Researcher: The target is RNA 2',3'-cyclic phosphodiesterase from Niveibacterium.

Target sequence: MGSPEAASRLFFALWPTERAAKALASMRDDASLVRAGRAMPTDSLHCTLAFVGDQDAASLGRLMTVAAVVRGGSFDVRFDQLNHWPHNRIVWAGMSAVPPALVRLASQLHAGLHSAGFGPLAPLTMPHITLLRHARPEGVLPEPDPAAWCCAEFVLACAAKKEASSSRYEVLARWPLAGGGE

Starting binder: MTEEEKEDKLFMDLIKALAKPLNEYQHEKSDEKDLEPEEDPKFIKFENKMLRKYLKENPDKKKEYKELIQ

Folding the sequences together gives this model.
């Protein structure tokens, strides 16, 4: 067996639509955040549901199995706050009202990952989208125009191989959230 | 109240209760790591400690939470 170096920095996430990513980019690019930090590329913006980390090829199969039994309907998200965590040095978009369906989805993933032998994992208790890294904003952060979309799927992603793409991440798989009428 | 509404309230109560101690952690400690919180082992340990503390102090929610994650 070759070393199936598998994927680095595997995580499950909600990925914004193109329109929502542009709205998030407008938050990131607010004039008051000039020199506040290093901007995350628009196509890399996402909300992590569960971080798994480095895994080998055998573990990828187990991750696919965990994701396949997750159930839930689509739900709307509305990122309407800018925040800063000095410890992590990030400026991030948050939600004034976290959808319970998001938390249930993350909880299913956490439970399944734990049962499959992955961990320790952070519970998802503060959903966020990182906009700037190495961030030291000055003063009060602005109130942004919101970014919103309907989450109709969740993804498994990993760090992209450096090179070919502007994207920091590669989406490995997607699972639909049951459409409509939930 | 339906079971879904009870689950929703549980999770919203958890998020609300943990927001303060997690935010204080992230404002009071300045270990310079270029990591998301969910990637940081020290933060993961702290968050789990705060969750366990909250559930210990709220037995009705502990029972409900355990049912959801099992």
């Amino acid at each position: 067996m070759g070393s199936p170096e598998a994927a680095s920095r595997l995580f499950f996430a909600l990925w914004p639509t193109e329109r929502a990513a542009k709205a998030l980019a407008s938050m990131r690019d607010d004039a008051s955040l000039v020199r506040a930090g290093r901007a995350m590329p628009t196509d890399s913006l996402h909300c992590t549901l569960a971080f798994v980390g480095d895994q080998d090829a055998a573990s990828l199969g187990r991750l696919m199995t965990v994701a396949a039994v997750v159930r839930g309907g689509s739900f709307d998200v509305r990122f309407d706050q800018l925040n800063h965590w000095p410890h992590n040095r990030i400026v991030w978009a948050g939600m004034s009202a976290v959808p319970p369906a998001l938390v249930r989805l993350a909880s299913q993933l956490h439970a399944g990952l734990h049962s499959a032998g992955f961990g320790p994992l952070a519970p998802l208790t503060m959903p966020h989208i990182t906009l700037l890294r190495h961030a030291r904003p000055e003063g009060v952060l602005p109130e942004p125009d919101p970014a919103a979309w309907c989450c109709a799927e969740f993804v498994l992603a990993c760090a992209a191989k450096k090179e070919a793409s502007s994207s920091r991440y590669e989406v490995l798989a997607r699972w639909p959230l049951a459409g409509g009428g939930e | 109240m339906t079971e879904e509404e009870k689950e929703d309230k549980l999770f919203m109560d958890l998020i609300k209760a943990l927001a303060k101690p997690l935010n204080e952690y992230q404002h009071e400690k300045s270990d310079e790591k270029d990591l998301e919180p969910e990637e940081d082992p020290k933060f993961i340990k702290f968050e789990n400690k705060m969750l366990r503390k909250y559930l210990k102090e709220n037995p009705d929610k502990k029972k409900e939470y355990k049912e959801l994650i099992q």

Modeller: None of these binders has been made or tested, and all structures and binding effects are predictions.

Researcher: What does E38→D do in the binder's loop?

Modeller: It is predicted to bind worse than the starting design. E38 hydrogen-bonds to the target's T48 and lies against both T48 and F51. With aspartate, the binder cannot be placed reliably. The charge is the same but the side chain is one carbon shorter, so reach may be what matters.

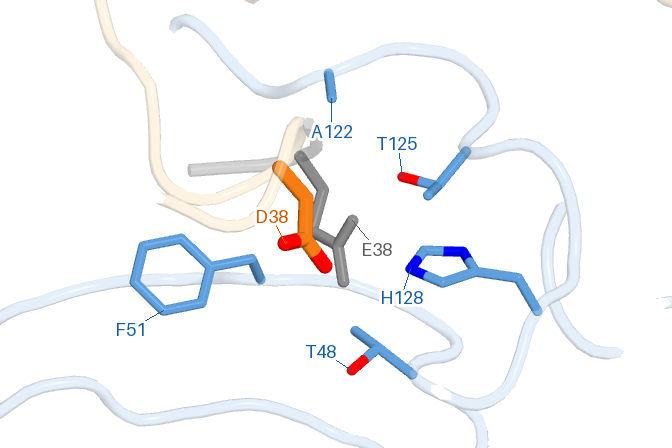
E38→D near the target's T48 and F51, with the old side chain in gray, the new one in orange and target residues in blue. Only one of the repeated predictions is pictured each time, with dashes for its possible hydrogen bonds; the text goes by what most predictions agree on, which may be fewer bonds.

Researcher: And the next residue along, E39→R?

Modeller: The calculation strongly disfavors it. The binder's E39 forms a salt bridge with the target's R9 and rests against F51. Arginine would put one positive charge beside another, a likely reason why no dependable binding mode emerges.

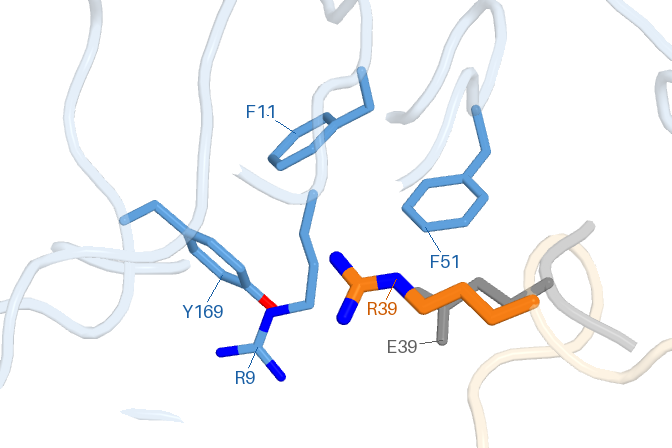
E39→R with the target's R9 and F51.

Researcher: How about L35→H, in the same loop?

Modeller: Predicted binding is about the same, so the starting design stays. L35 hydrogen-bonds to the target's N88 through its backbone, and histidine keeps that bond. A backbone contact can survive a change of side chain, which probably explains the tolerance. The binder's N23 also picks up a contact with the target's M126, to no evident benefit.

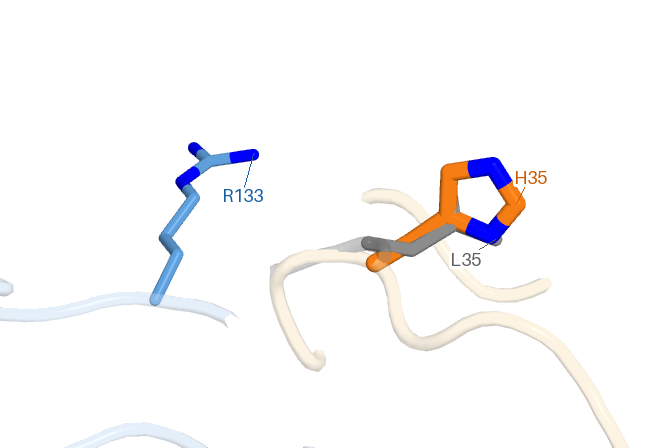
L35→H beside the target's R133.

Researcher: What happens with E39→A?

Modeller: This mutant is predicted to bind far more weakly, and its position on the target is uncertain. Alanine brings no repulsive charge, but it cannot pair with the target's R9 and offers little surface to F51. That suggests the glutamate makes a real contribution of its own.

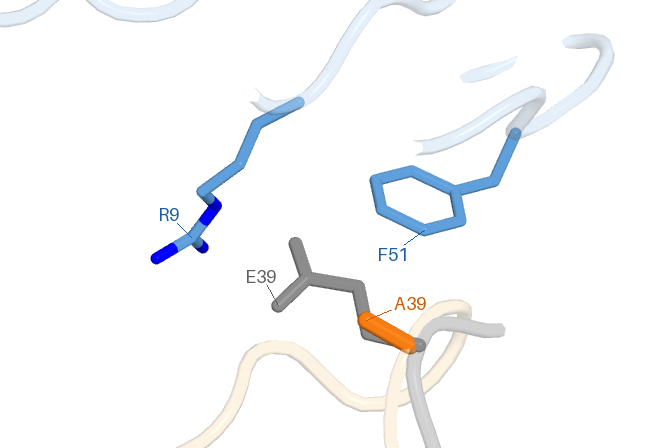
E39→A with the target's R9 and F51.

Researcher: Suppose L35→Q and E39→I go in together.

Modeller: The pair is heavily disfavored, with no trustworthy placement of the binder. Isoleucine is hydrophobic enough to suit the target's F51, but cannot form the salt bridge with R9. That loss would fit the other results at position 39, although a share for Q35 cannot be excluded.

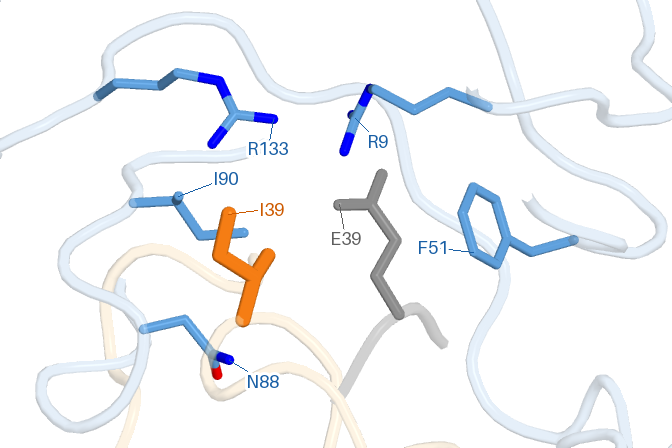
E39→I laid onto the earlier design's pose, with the target's R9 and F51 among the residues drawn.

Researcher: What about the loop's proline, P37→D?

Modeller: Predicted binding is much worse. The binder's P37 nestles against the target's W85 and N88, whereas the aspartate mutant finds no convincing fit. Proline restricts the backbone and presents a nonpolar ring to the tryptophan. A more flexible, charged residue plausibly gives up both advantages.

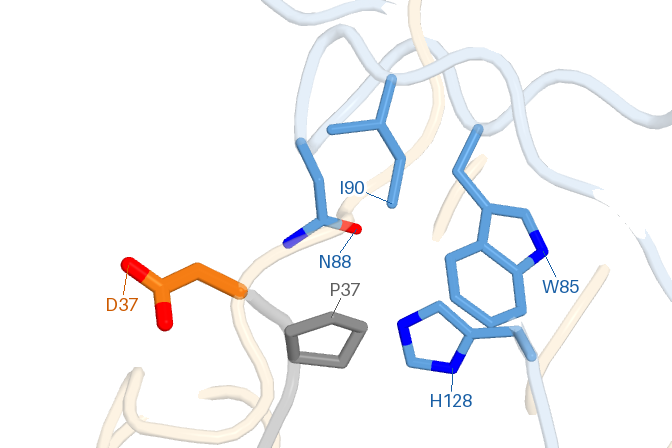
P37→D laid onto the earlier design's pose, near the target's W85, N88, I90 and H128.

Researcher: In the binder's second helix, what does E47→K do?

Modeller: It is predicted to bind more tightly and becomes the best design so far. E47 simply rests against P123 in a target loop. Lysine keeps that contact, adds A122, and hydrogen-bonds to T125 and the backbone of P123. Its long chain ends in a hydrogen-bond donor, which suits backbone oxygens as a carboxylate cannot. This seems to outweigh losses elsewhere, including the bond from the binder's E38 to the target's T48.

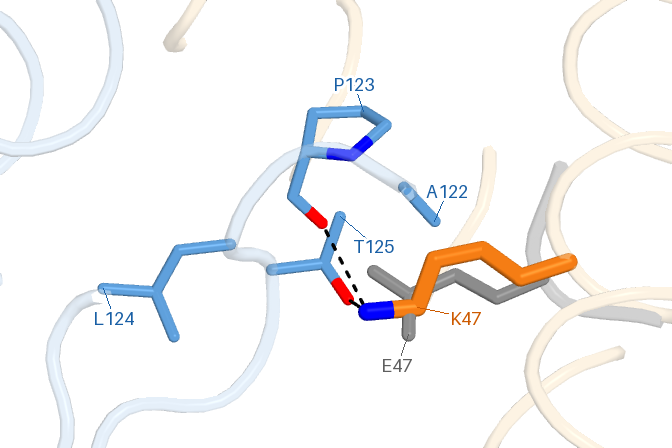
E47→K beside the target's A122, P123, L124 and T125.

Researcher: With K47 carried forward, how do the loop mutations K33→Y and E39→V fare?

Modeller: They are strongly disfavored relative to the best design so far, and the binder's placement becomes unreliable. K33 only grazes the target's H87 and R89, while valine at 39 removes the charge that pairs with R9. The lost salt bridge is the likelier cause, but the tyrosine's effect is not separated from it.

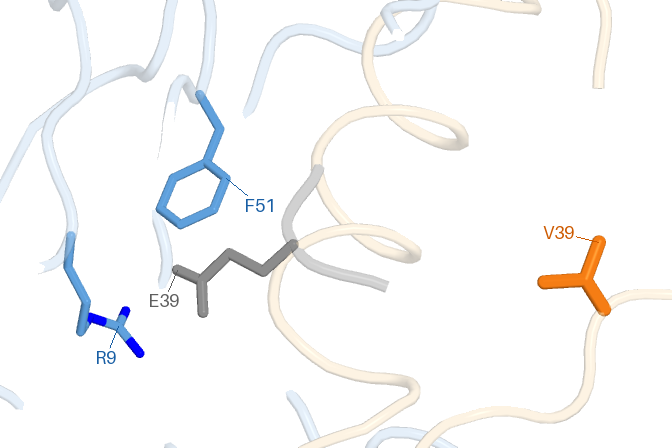
E39→V laid onto the earlier design's pose, with the target's R9 and F51.

Researcher: And F43→M, in the second helix?

Modeller: That one is predicted to bind worse. The binder's F43 lies against the target's M126, but methionine leaves that partner and just brushes N88. The binder shifts, and despite some new contacts, its Q26 and H27 lose their hold on the target's H84, W85 and P86. The broad, rigid ring may help seat the binder in a way that a flexible chain does not.

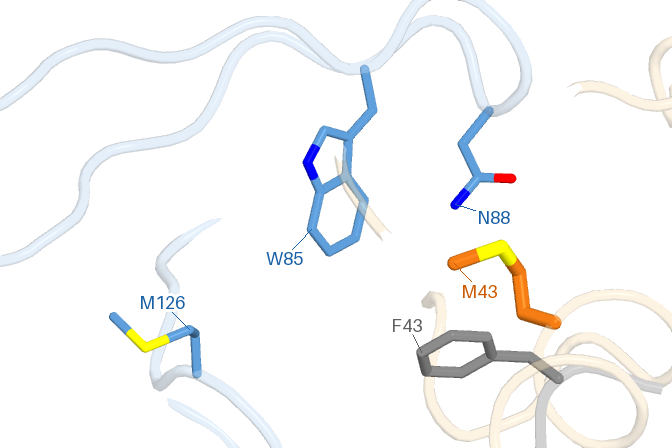
F43→M with the target's W85, N88 and M126.

Researcher: What comes of S30→N, early in the loop?

Modeller: Binding is expected to be far weaker. The binder's S30 lightly touches the target's H87 and N88, and asparagine makes no lasting contact. Distant contacts go too, including those of the binder's D8 with the target's P100 and of I44 with P120. Perhaps serine supports the loop's shape, but its own slight contacts do not explain so large an effect.

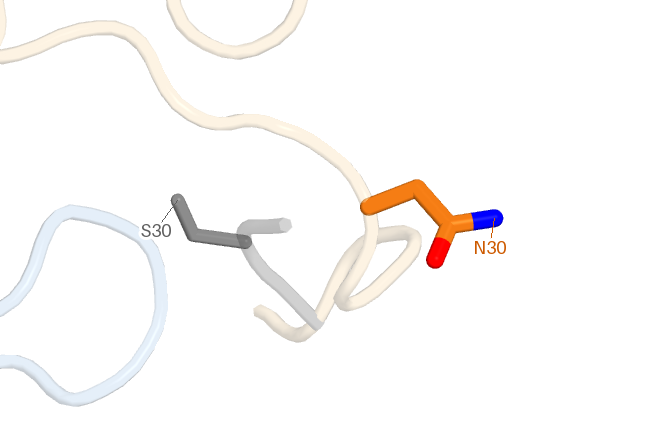
S30→N, with the old binder laid onto the new pose.

Researcher: How does E28→N combined with E36→Q turn out?

Modeller: The calculation disfavors it by a wide margin. Both sit in the binder's loop, where E28 skims the target's H87 and N28 has no regular partner. E36 is more involved, hydrogen-bonding to the target's H128 and T130 and forming a salt bridge with R133. Glutamine keeps only the bond to T130. This suggests that the charge at 36 matters, though neither mutation appears alone.

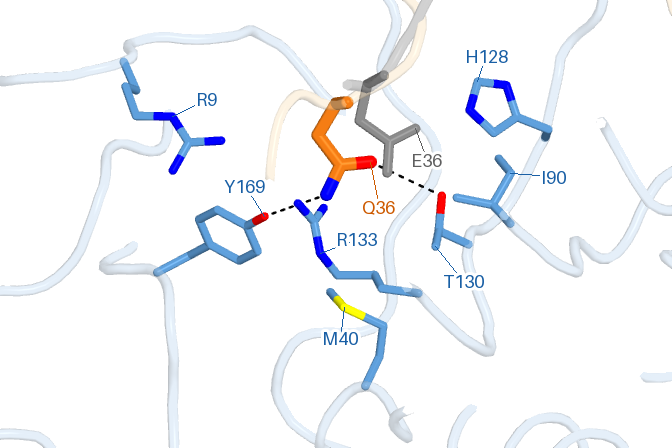
E36→Q among target residues including H128, T130 and R133.

Researcher: In the first helix, what about L14→E?

Modeller: It is predicted to bind much more weakly. The binder's L14 makes only glancing contact with the target's T125, and glutamate makes none consistently. Along the same helix, E4 loses its salt bridge to the target's R104, F11 leaves S107, and Q26 leaves W85, although the binder's E38 regains its contacts. Replacing a hydrophobic side chain with a charge may disturb how the helix sits.

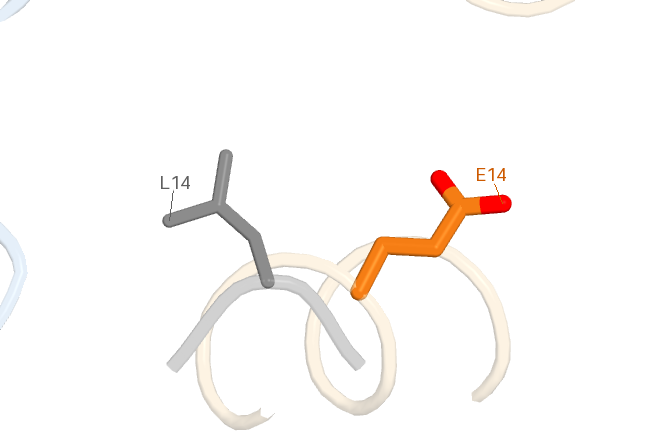
L14→E, with the old binder laid onto the new pose.

Researcher: And I15→S in that helix, together with I69→L in the third?

Modeller: Predicted binding is worse. I15 fits against the target's V103 and T125, while the small, polar serine hardly reaches L124 and T125. The binder's F11 also comes away from V103. At the other site, leucine trades a contact with the target's A111 for one with H114, including a hydrogen bond from the binder's backbone. I suspect the lost hydrophobic cover on V103, but the two effects cannot be separated.

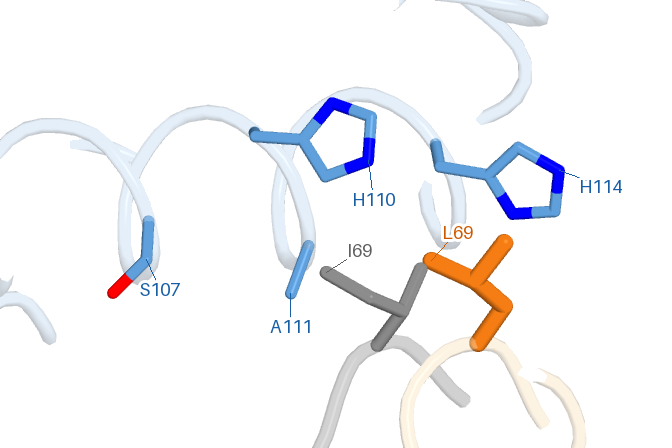
I69→L near the target's S107, H110, A111 and H114.

Researcher: What does H27→T do at the end of the first helix?

Modeller: The calculation disfavors it. The binder's H27 hydrogen-bonds to the backbone of the target's H84, leans on P86, and bonds to H87 through its own backbone. Threonine retains just a faint contact with P86. It is probably too short to stand in for the histidine ring, and its branched shape may also alter the local backbone.

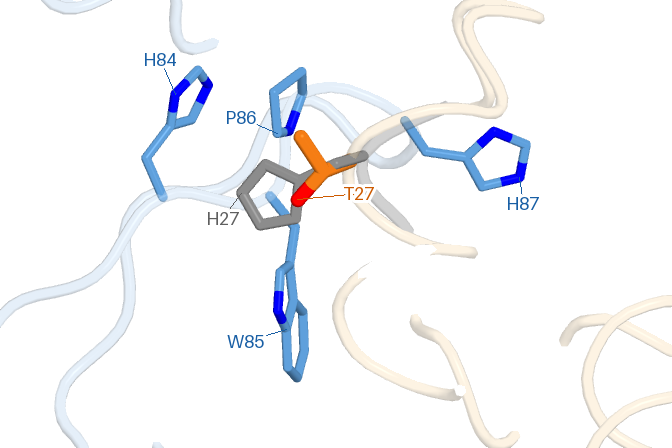
H27→T beside the target's H84, W85, P86 and H87.

Researcher: How does E39→R behave now that K47 is present?

Modeller: Again it is predicted to bind far worse, with no reliable arrangement of the complex. The binder's K47 evidently cannot make up for replacing the salt bridge to the target's R9 with a pair of like charges.

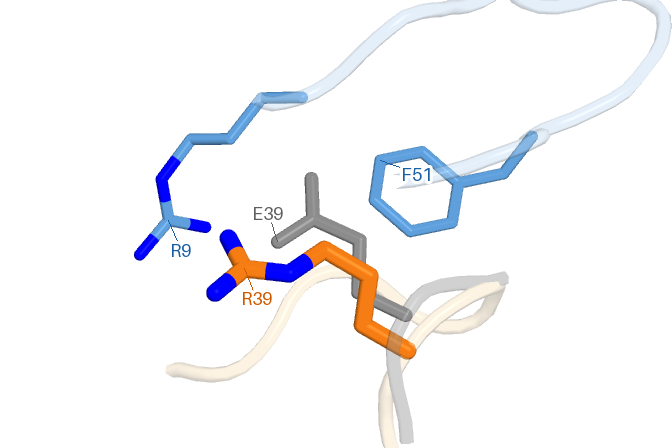
E39→R with the target's R9 and F51.

Researcher: What about L22→A with Q26→E, both in the first helix?

Modeller: This mutant is strongly disfavored. L22 covers the target's T125 and M126, whereas alanine only grazes W85. Q26 rests against that tryptophan, but glutamate has no stable contact, and the binder's neighboring H27 loses the target's H84 and P86. Less hydrophobic bulk and a negative charge near an aromatic ring could each be costly, and either or both may be responsible.

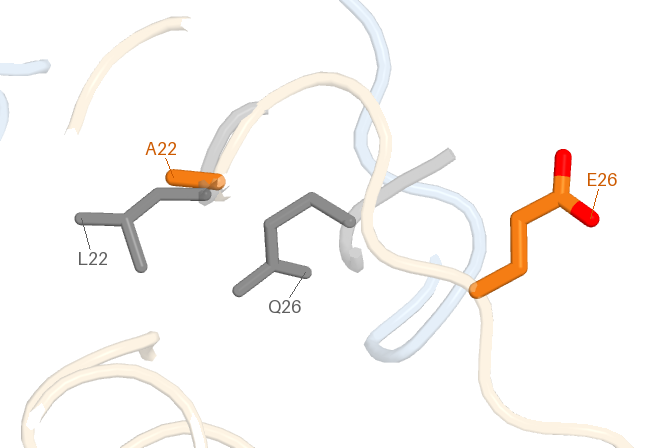
Q26→E and L22→A, with the old binder laid onto the new pose.

Researcher: And F11→L with I15→V, earlier in that helix?

Modeller: The pair is predicted to bind better, making this the best design so far. L11 keeps the phenylalanine's contacts with the target's V103 and S107 and adds R104. V15 meets V103 and T125, as isoleucine does. Both are smaller but still hydrophobic, which may let the helix settle more comfortably. Further along, the binder's L18, N23 and Y25 gain contacts, while its second helix loses some. Neither mutation can take the credit alone.

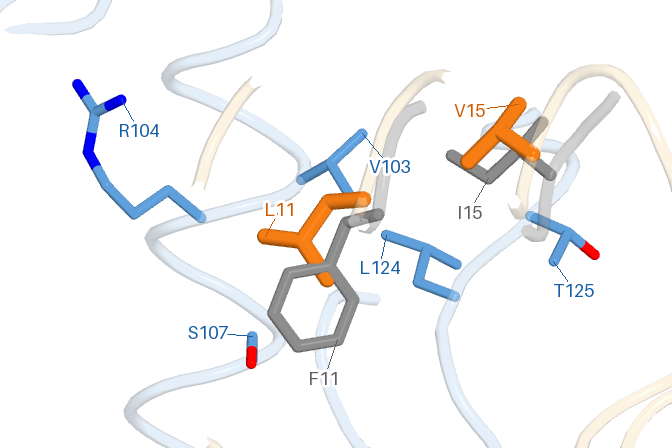
F11→L and I15→V with the target's V103, R104, S107, L124 and T125.

Researcher: Keeping L11, V15 and K47, what does E38→Q do in the loop?

Modeller: The calculation favors it, and it is carried forward. Like glutamate in the preceding design, glutamine hydrogen-bonds to the target's T48 and lies against T48 and F51. Elsewhere, the binder's I44, K47 and N48 recover contacts with the target's P120, T125 and L121 respectively, while the first helix loses a few. Together with the aspartate result, this suggests that position 38 needs length and a polar tip, but no charge. The unchanged local contacts do not explain the gain themselves.

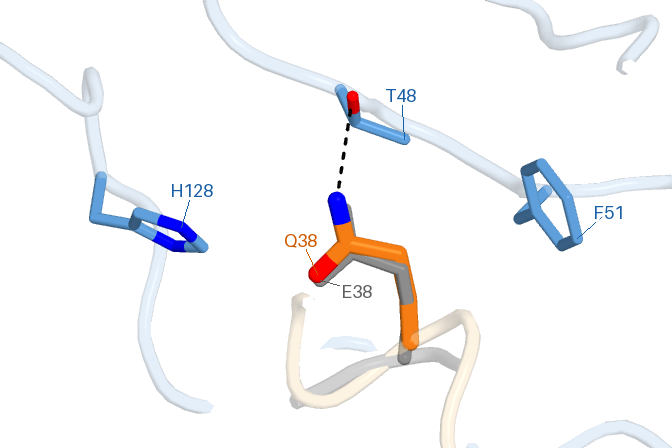
E38→Q near the target's T48, F51 and H128.

Researcher: Which design is best overall?

Modeller: The one carrying F11→L, I15→V, E38→Q and E47→K. It is predicted to bind far better than the starting design, and its interface is modelled with confidence.

Final binder: MTEEEKEDKLLMDLVKALAKPLNEYQHEKSDEKDLEPQEDPKFIKFKNKMLRKYLKENPDKKKEYKELIQ

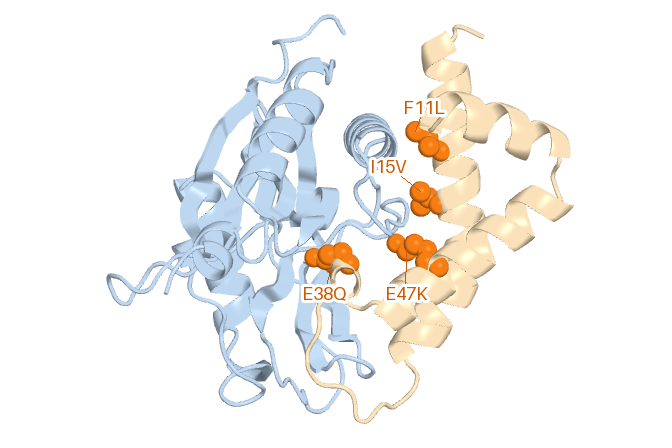
The whole final complex, with the target in pale blue, the binder in pale orange and the side chains that differ from the start as orange spheres.

Researcher: So what does this target want from a binder?

Modeller: In the binder's loop, the predictions favor glutamate at 39 to pair with the target's R9, proline at 37 against W85, and glutamine at 38 to reach T48 and F51. Glutamate at 36, facing R133, also looks worth keeping, though that evidence comes from a double mutant. Position 35 bonds through its backbone and tolerates histidine.

In the first helix, they favor medium-sized hydrophobic side chains at 11 and 15 over the target's V103, and histidine at 27 beside H84 and P86. The binder's E4 and D8 pair with the target's R104 in the final model, but are never varied. In the second helix, phenylalanine at 43 suits the target's M126, and lysine at 47 offers hydrogen bonds to P123 and T125.

The predictions argue against removing or reversing the charge at binder position 39, shortening 38, or putting an acid at 14 or 37. Less certainly, they discourage serine at 15 and the pairing of alanine at 22 with glutamate at 26. Even lightly contacting residues such as the binder's L14 and S30 call for care, since replacing them can bring a large loss in predicted binding.